# Fitting a nanobody to a DUF4387 protein

How can a binder cover a surface that is both greasy and charged? This site, on a DUF4387 domain-containing protein from Jannaschia, sets valines, prolines and leucines among glutamates and arginines. Burying nonpolar groups is generally favorable, but a charge stripped of water needs a polar partner.

Target sequence: MSELGQIVERIRSKNAGPFWITIDIFCNADGYERVVVIPTEVFAERLRASGLKRFDLPELNVVKISLPRPQIQGSARDRDMHGAALANVLTGMPVL

Starting nanobody: QVQLQESGGGLVQPGGSLRLSCAASGSIRPIQYAGWYRQAPGKQREPVAISSNRGRTLYAEPVKGRFTISRDNAQNKVYLQMNSLKPEDTAVYYCWLQEAGSTRSSWGQGTQVTVSS

Folding the sequences together gives this model.
Amino acid sequence: MSELGQIVERIRSKNAGPFWITIDIFCNADGYERVVVIPTEVFAERLRASGLKRFDLPELNVVKISLPRPQIQGSARDRDMHGAALANVLTGMPVL
Amino acid sequence: QVQLQESGGGLVQPGGSLRLSCAASGSIRPIQYAGWYRQAPGKQREPVAISSNRGRTLYAEPVKGRFTISRDNAQNKVYLQMNSLKPEDTAVYYCWLQEAGSTRSSWGQGTQVTVSS
């Protein structure tokens, strides 16, 4: 079983304002076909997230995931590190 | 809304075969992706086989060469032919599909497959 991080070109997470985190999964053409078939619910379960939105961008070979920011005690830096941790959680996802 | 119903599970001896069926009904748009997941006791749900709308099939490594996914678009059915079954294949098998133009999935209730002497 391959892991998501082994088959994609890049996973980027960033804050989208104070209330949202956006994760972009950048693929080549083969990787996109393997990633796009992952159900949205499987991403949500992996991220332990509710309210997840998903956008499949086949012309760019990108799957985009947006989720509400969890409430995090601490500084803005702590919130930024939490977003990076979410991208790392995705890198270990099993992929066919 | 699409409703999925699995059938064909049961008890089988090691080395045996089963064919799972998944019937899709309700307000059905063209199916973009369809597949099978399984969950063994105490484990997380894992993908088994997925059929894409471009004719590509993807299989988990432990089932390659033993399992075959297929679709009957005229009857809105998805199948999983399972050959050379092993005790490790014991799980509840779930049908899954995603309609074209949707990012939301439909899941079946699951059918039990038990491989044991």

All structures and outcomes here are computed, with the predicted interface judged in place of any measurement. Numbering runs sequentially along each chain and follows no antibody scheme. Each design changes the nanobody and is compared with the parent, the best design so far.

## 1. Positions 54 and 59

In the binder's CDR2, Arg54 forms a salt bridge with target Glu33, and Tyr59 grazes target Leu96. What follows from changing arginine 54 to tyrosine and tyrosine 59 to leucine?

Prediction: Binding is stronger, and this design becomes the parent. Tyr54 has no steady contact, and Leu59 still grazes Leu96. Binder Arg56 trades target Asp30 for Glu33, while binder Pro47 gains target Pro94. The contacts do not clearly explain the gain.

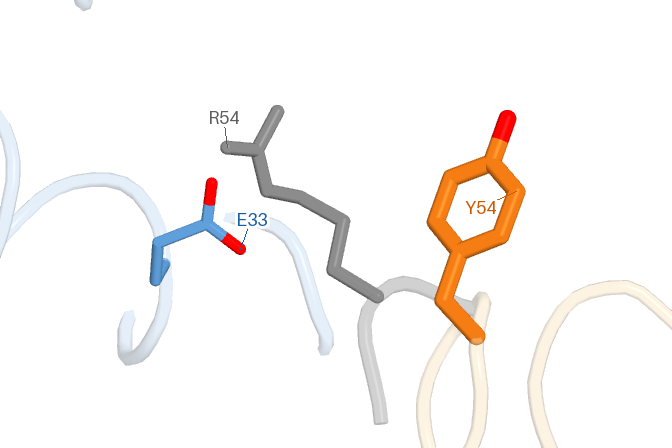
Arginine 54 to tyrosine near target Glu33, with the old side chain gray, the new one orange and target residues blue. Each close-up shows one of several predicted models, with close polar atoms joined by dashes; the text goes by what most predictions agree on, which may be fewer bonds.

## 2. Positions 56 and 103

Binder Arg56 pairs with target Glu33, and Thr103 in CDR3 makes a backbone hydrogen bond to target Thr40. How do arginine 56 to glutamate and threonine 103 to isoleucine fare?

Prediction: They greatly impair binding, and the parent stays. No reliable bound arrangement emerges, so the new contacts are unknown. Repulsion between Glu56 and target Glu33 is plausible, but Ile103 could also be responsible.

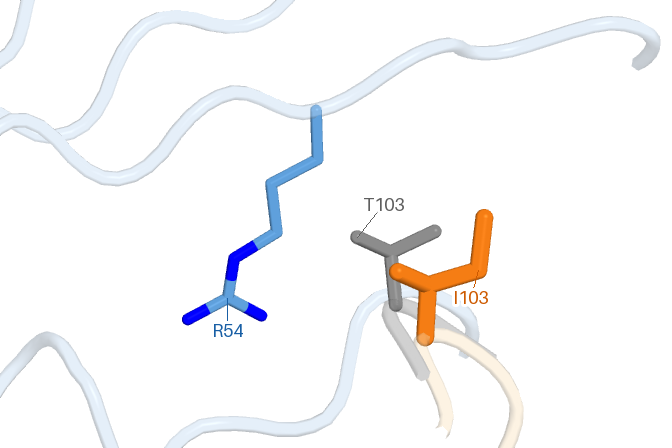
Threonine 103 to isoleucine, with target Arg54.

## 3. Positions 104 and 105

In CDR3, Arg104 only brushes target Glu41, while Ser105 hydrogen bonds to it through backbone and side chain. What comes of arginine 104 to tryptophan and serine 105 to alanine?

Prediction: The pair boosts binding and is carried forward. Trp104 lies against target Thr40, Glu41, Ala44 and Leu52. Ala105 keeps the backbone bond, and binder Trp107 gains a hydrogen bond to Glu41. The broad ring probably buries surface that arginine leaves open, though the changes are not separated.

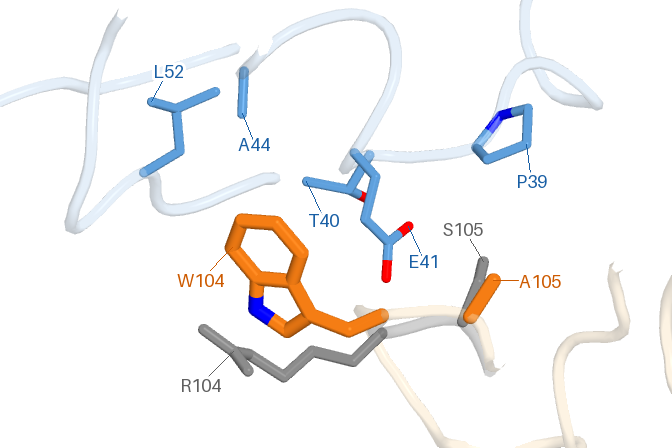
Arginine 104 to tryptophan and serine 105 to alanine, with target Pro39, Thr40, Glu41, Ala44 and Leu52.

## 4. Positions 52 and 98

Ser52 in CDR2 has no steady contact, and Gln98 in CDR3 skims target Pro39. What is the effect of serine 52 to isoleucine and glutamine 98 to lysine?

Prediction: Affinity is higher, and both changes enter the parent. Ile52 rests on target Val37, while Lys98 finds no lasting partner. The new hydrophobic contact is the likelier source of the gain, although Lys98 may contribute indirectly.

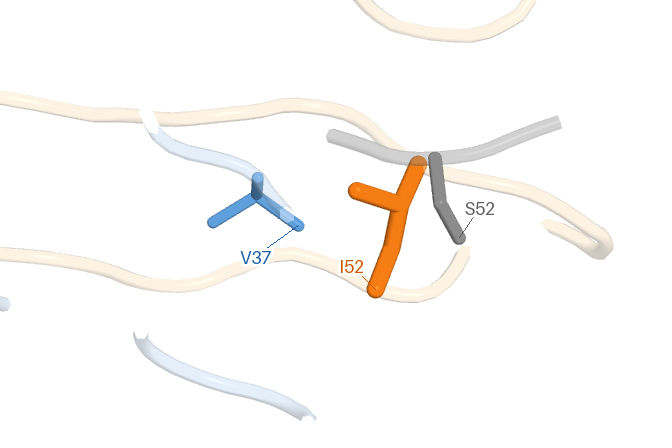
Serine 52 to isoleucine, with target Val37.

## 5. Positions 34 and 59

Ala34 in CDR1 makes no steady contact, and Leu59 grazes target Leu96. Do alanine 34 to valine and leucine 59 to tyrosine matter?

Prediction: They are neutral and are not kept. Val34 stays out of contact, and Tyr59 touches Leu96 just as lightly. Both positions seem peripheral, which hints that design 1 owes more to its change at 54.

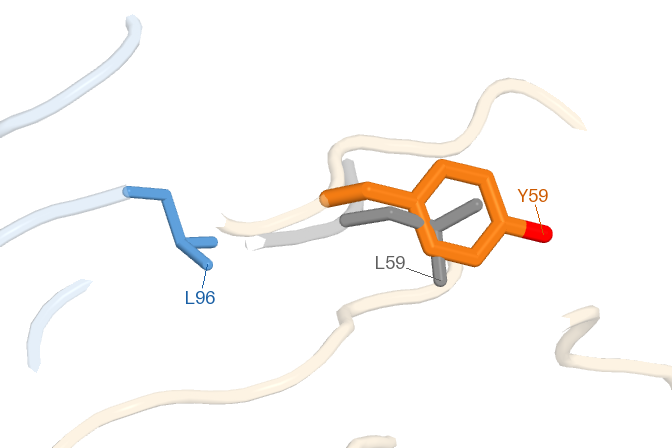
Leucine 59 to tyrosine, with target Leu96.

## 6. Positions 104 and 105

Binder Trp104 covers target Thr40, Glu41, Ala44 and Leu52, and the Ala105 backbone bonds to Glu41. What do tryptophan 104 to arginine and alanine 105 to serine do in this parent?

Prediction: Binding is much weaker, so the parent stands. Arg104 holds no steady contact, Ser105 only skims target Pro39 and Glu41, and binder Thr103 lets go of target Thr40. The Trp104 and Ala105 pair appears to seat this whole stretch of CDR3.

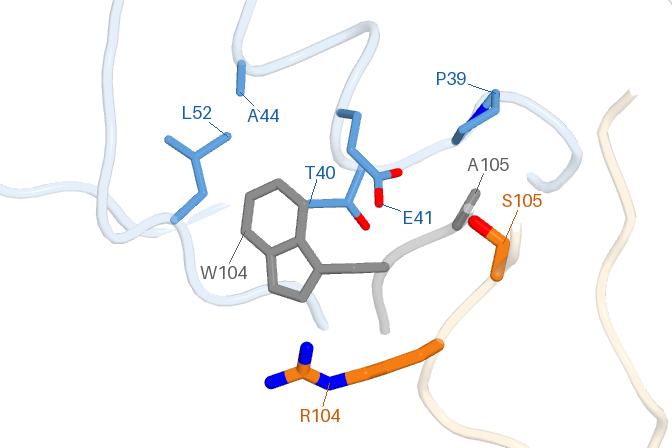
Tryptophan 104 to arginine and alanine 105 to serine, with target Pro39, Thr40, Glu41, Ala44 and Leu52.

## 7. Positions 50 and 59

Ile50 in CDR2 sits against target Val37 and Leu96, and Leu59 brushes Leu96. What results from isoleucine 50 to phenylalanine and leucine 59 to tyrosine?

Prediction: Affinity is about the same, and the parent remains. Both new residues repeat the old contacts. This nonpolar patch apparently accepts either a branched chain or a ring at 50.

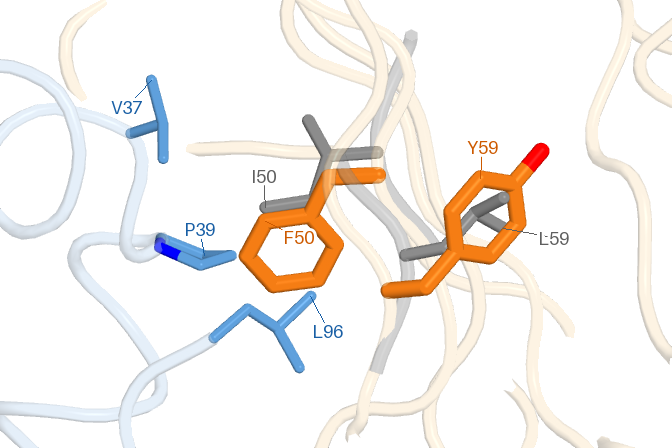
Isoleucine 50 to phenylalanine and leucine 59 to tyrosine, with target Val37, Pro39 and Leu96.

## 8. Positions 56 and 58

In CDR2, Arg56 bridges to target Glu33, and Leu58 leans on target Leu96. How does binding respond to arginine 56 to alanine and leucine 58 to tyrosine?

Prediction: It is essentially unchanged, and neither change is adopted. Ala56 loses the salt bridge, and Tyr58 only grazes Leu96. The bridge seems dispensable, perhaps because water competes for its charges, so its loss alone is unlikely to explain design 2.

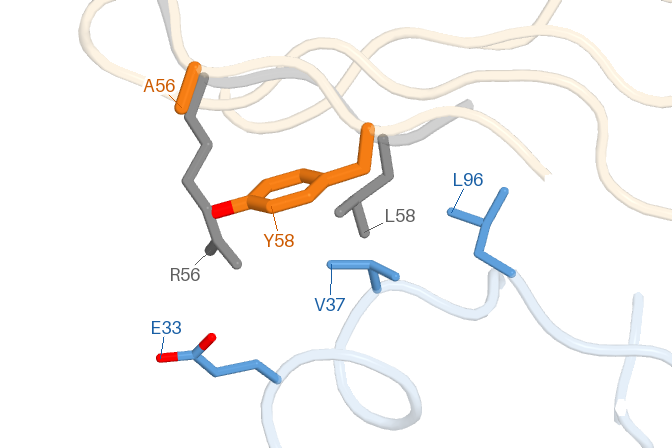
Leucine 58 to tyrosine and arginine 56 to alanine, with target Glu33, Val37 and Leu96.

## 9. Positions 58 and 59

Binder Leu58 rests against target Leu96, which Leu59 touches lightly. What about leucine 58 to phenylalanine and leucine 59 to glycine?

Prediction: The effect is neutral, leaving the parent in place. Phe58 skims target Glu33 and Leu96, and Gly59 still brushes Leu96. Since even glycine serves, the side chain at 59 probably adds little.

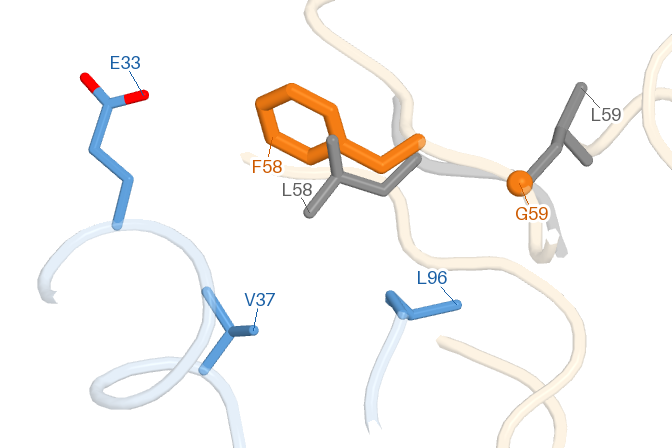
Leucine 58 to phenylalanine and leucine 59 to glycine, with target Glu33, Val37 and Leu96.

## 10. Positions 33 and 105

Tyr33 in CDR1 lies on target Val37, and the Ala105 backbone bonds to target Glu41. Where do tyrosine 33 to lysine and alanine 105 to glycine lead?

Prediction: They sharply diminish binding and are dropped. Lys33 hydrogen bonds to the backbone of target Val36, but gives up Val37 and approaches the like charge of target Arg54. Gly105 keeps its backbone bond, while binder Trp107 loses its hydrogen bond to Glu41. Repulsion, lost packing and a looser loop could each contribute.

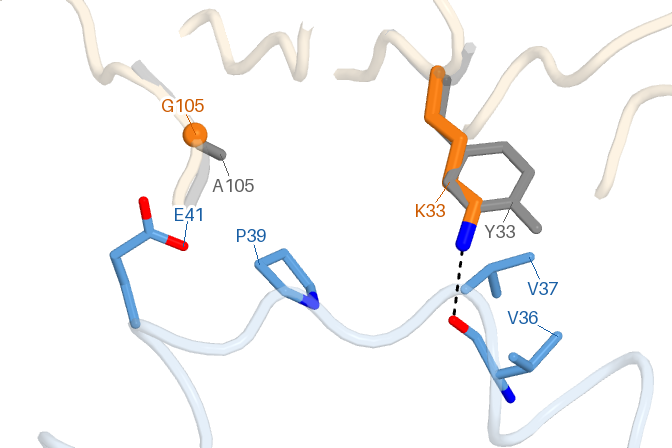
Tyrosine 33 to lysine and alanine 105 to glycine, with target Val36, Val37, Pro39 and Glu41.

## 11. Positions 30 and 59

Pro30 in CDR1 has no steady partner, and Leu59 skims target Leu96. What happens with proline 30 to serine and leucine 59 to tyrosine?

Prediction: Binding holds about level, and the parent is retained. Ser30 makes no steady contact, and Tyr59 skims Leu96, presumably leaving the interface undisturbed.

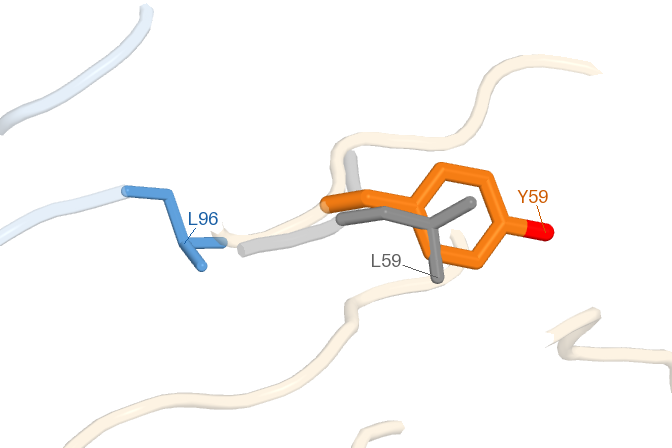
Leucine 59 to tyrosine, with target Leu96.

## 12. Positions 59 and 96

Binder Leu59 grazes target Leu96, and Trp96 in CDR3 presses on target Pro39. How do leucine 59 to tyrosine and tryptophan 96 to aspartate affect binding?

Prediction: They are strongly deleterious and are discarded. Tyr59 still grazes Leu96 and Asp96 still meets Pro39, but binder Thr103 loses target Thr40. Tyr59 is tolerated in other designs, which points to Asp96: a small charged group is probably a poor replacement for an aromatic face against proline.

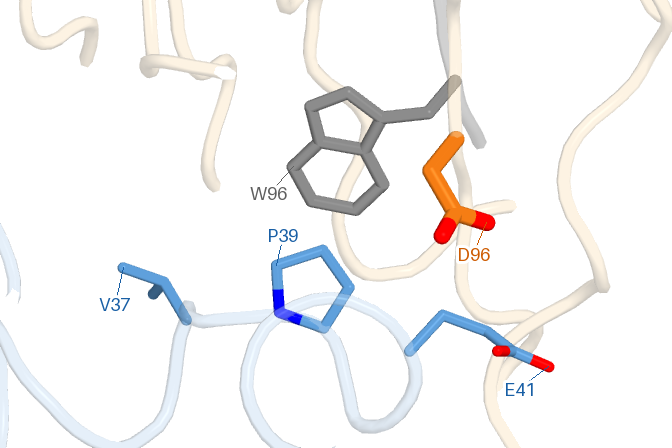
Tryptophan 96 to aspartate, with target Val37, Pro39 and Glu41.

## 13. Positions 53 and 104

Asn53 in CDR2 lacks a steady contact, while Trp104 spans target Thr40, Glu41, Ala44 and Leu52. What follows from asparagine 53 to proline and tryptophan 104 to tyrosine?

Prediction: Affinity is similar, and the parent stays. Pro53 has no steady contact either. Tyr104 covers Thr40 and Glu41 and hydrogen bonds to the Leu52 backbone, which may compensate for its smaller ring.

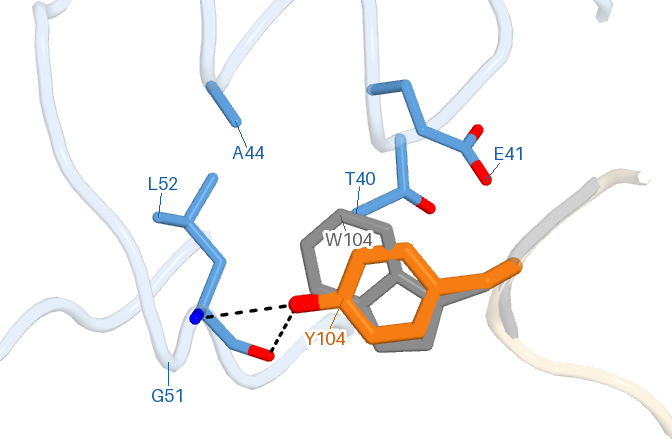
Tryptophan 104 to tyrosine, with target Thr40, Glu41, Ala44, Gly51 and Leu52.

## 14. Positions 104 and 105

Binder Trp104 reaches from target Thr40 and Glu41 to Ala44 and Leu52, and the Ala105 backbone bonds to Glu41. What comes of tryptophan 104 to phenylalanine and alanine 105 to glycine?

Prediction: Affinity is far lower, and neither change is kept. Phe104 retains only Thr40 and Glu41, having neither tryptophan's reach nor tyrosine's hydroxyl. Gly105 preserves the backbone bond, but it also features in the loss in design 10, so its flexibility may be as much to blame.

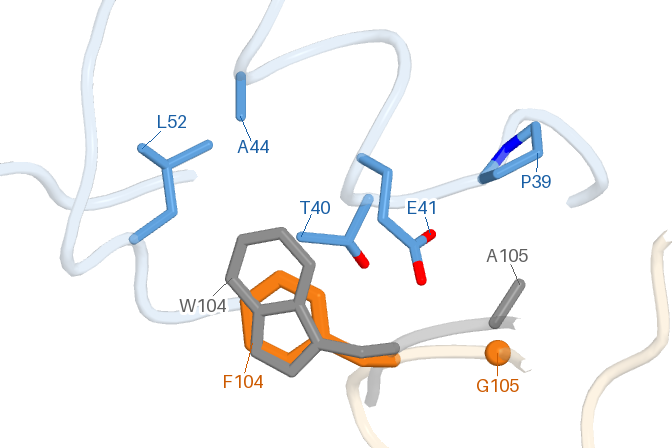
Tryptophan 104 to phenylalanine and alanine 105 to glycine, with target Pro39, Thr40, Glu41, Ala44 and Leu52.

## 15. Positions 103 and 105

Binder Thr103 nestles against target Thr40 and bonds to it through the backbone, while Ala105 has a backbone bond to target Glu41. How do threonine 103 to aspartate and alanine 105 to arginine fare?

Prediction: They severely impair binding, so the parent remains. Asp103 has no steady contact, Arg105 merely brushes Glu41, and binder Trp104 slips off target Glu41 and Ala44. The loop appears displaced, though either change could cause this.

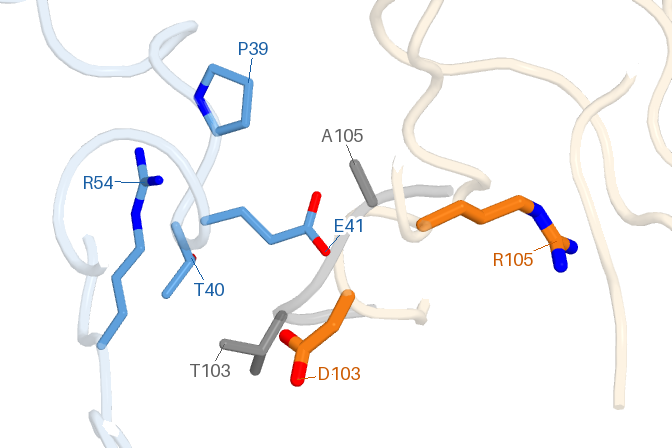
Threonine 103 to aspartate and alanine 105 to arginine, with target Pro39, Thr40, Glu41 and Arg54.

## 16. Positions 59 and 105

Binder Leu59 lightly touches target Leu96, and the Ala105 backbone bonds to target Glu41. What is the effect of leucine 59 to phenylalanine and alanine 105 to lysine?

Prediction: Binding is far weaker, and both changes are dropped. Phe59 keeps the light touch, but Lys105 loses the backbone bond and forms no salt bridge. Binder Trp104 shifts toward target Val37, Ile38 and Pro39. Given the tolerance at 59, the long lysine probably unseats the loop.

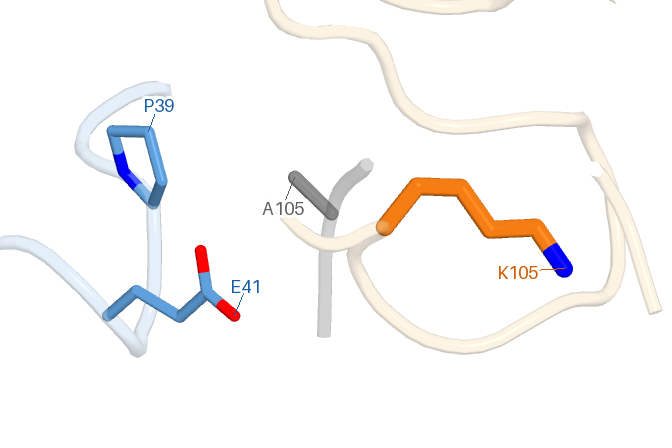
Alanine 105 to lysine, with target Pro39 and Glu41.

## 17. Positions 103 and 105

Binder Thr103 and Ala105 make backbone bonds to target Thr40 and Glu41, respectively. What results from threonine 103 to tryptophan and alanine 105 to phenylalanine?

Prediction: The pair diminishes binding and is not adopted. Both bonds disappear, and Trp103 finds no steady partner. Phe105 settles against target Ile38, Pro39 and Arg54, which may partly offset the loss.

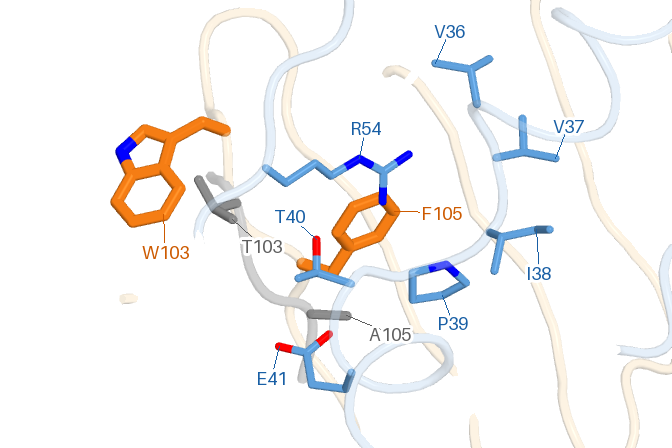
Alanine 105 to phenylalanine and threonine 103 to tryptophan, with target Val36, Val37, Ile38, Pro39, Thr40, Glu41 and Arg54.

## What this target wants

Design 4 is the best overall, with a confidently modelled interface and much stronger predicted binding than the start. It carries Ile52, Tyr54, Leu59, Lys98, Trp104 and Ala105.

Final nanobody: QVQLQESGGGLVQPGGSLRLSCAASGSIRPIQYAGWYRQAPGKQREPVAISINYGRTLLAEPVKGRFTISRDNAQNKVYLQMNSLKPEDTAVYYCWLKEAGSTWASWGQGTQVTVSS

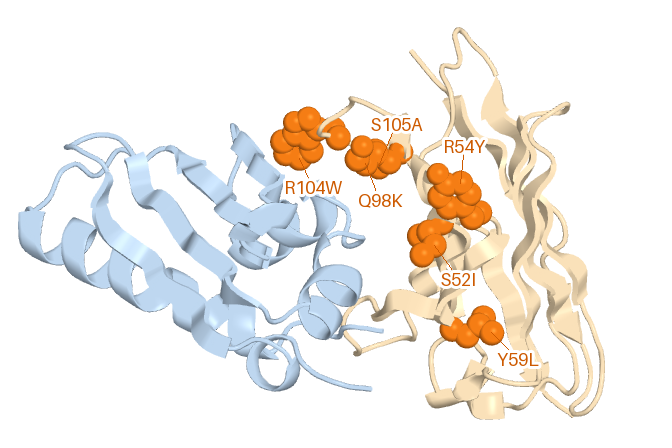
The final complex, with the target pale blue, the binder pale orange and side chains that differ from the start as orange spheres.

The predictions favor nonpolar cover for the target's hydrophobic residues. Binder Tyr33, Ile50 and Ile52 gather around target Val37, with phenylalanine also acceptable at 50. Binder Trp96 and framework Tyr37 and Trp107 meet target Pro39. Framework Pro47 lies along target Pro94 to Leu96, though these framework positions are never varied.

At target Thr40 and Glu41, the predictions favor backbone hydrogen bonds from binder Thr103 and a compact Ala105, with tryptophan or tyrosine between them reaching target Leu52. Binder positions 30, 34, 53, 58 and 59 appear permissive, and the Arg56 salt bridge seems optional.

The changes to avoid, all seen only in pairs, are lysine at 33, aspartate at 96, arginine at 104, and glycine or bulky residues at 105. Glutamate at 56, phenylalanine at 104 and replacements for Thr103 are also suspect. Despite the target's glutamates, the predictions favor a close fit over added positive charge.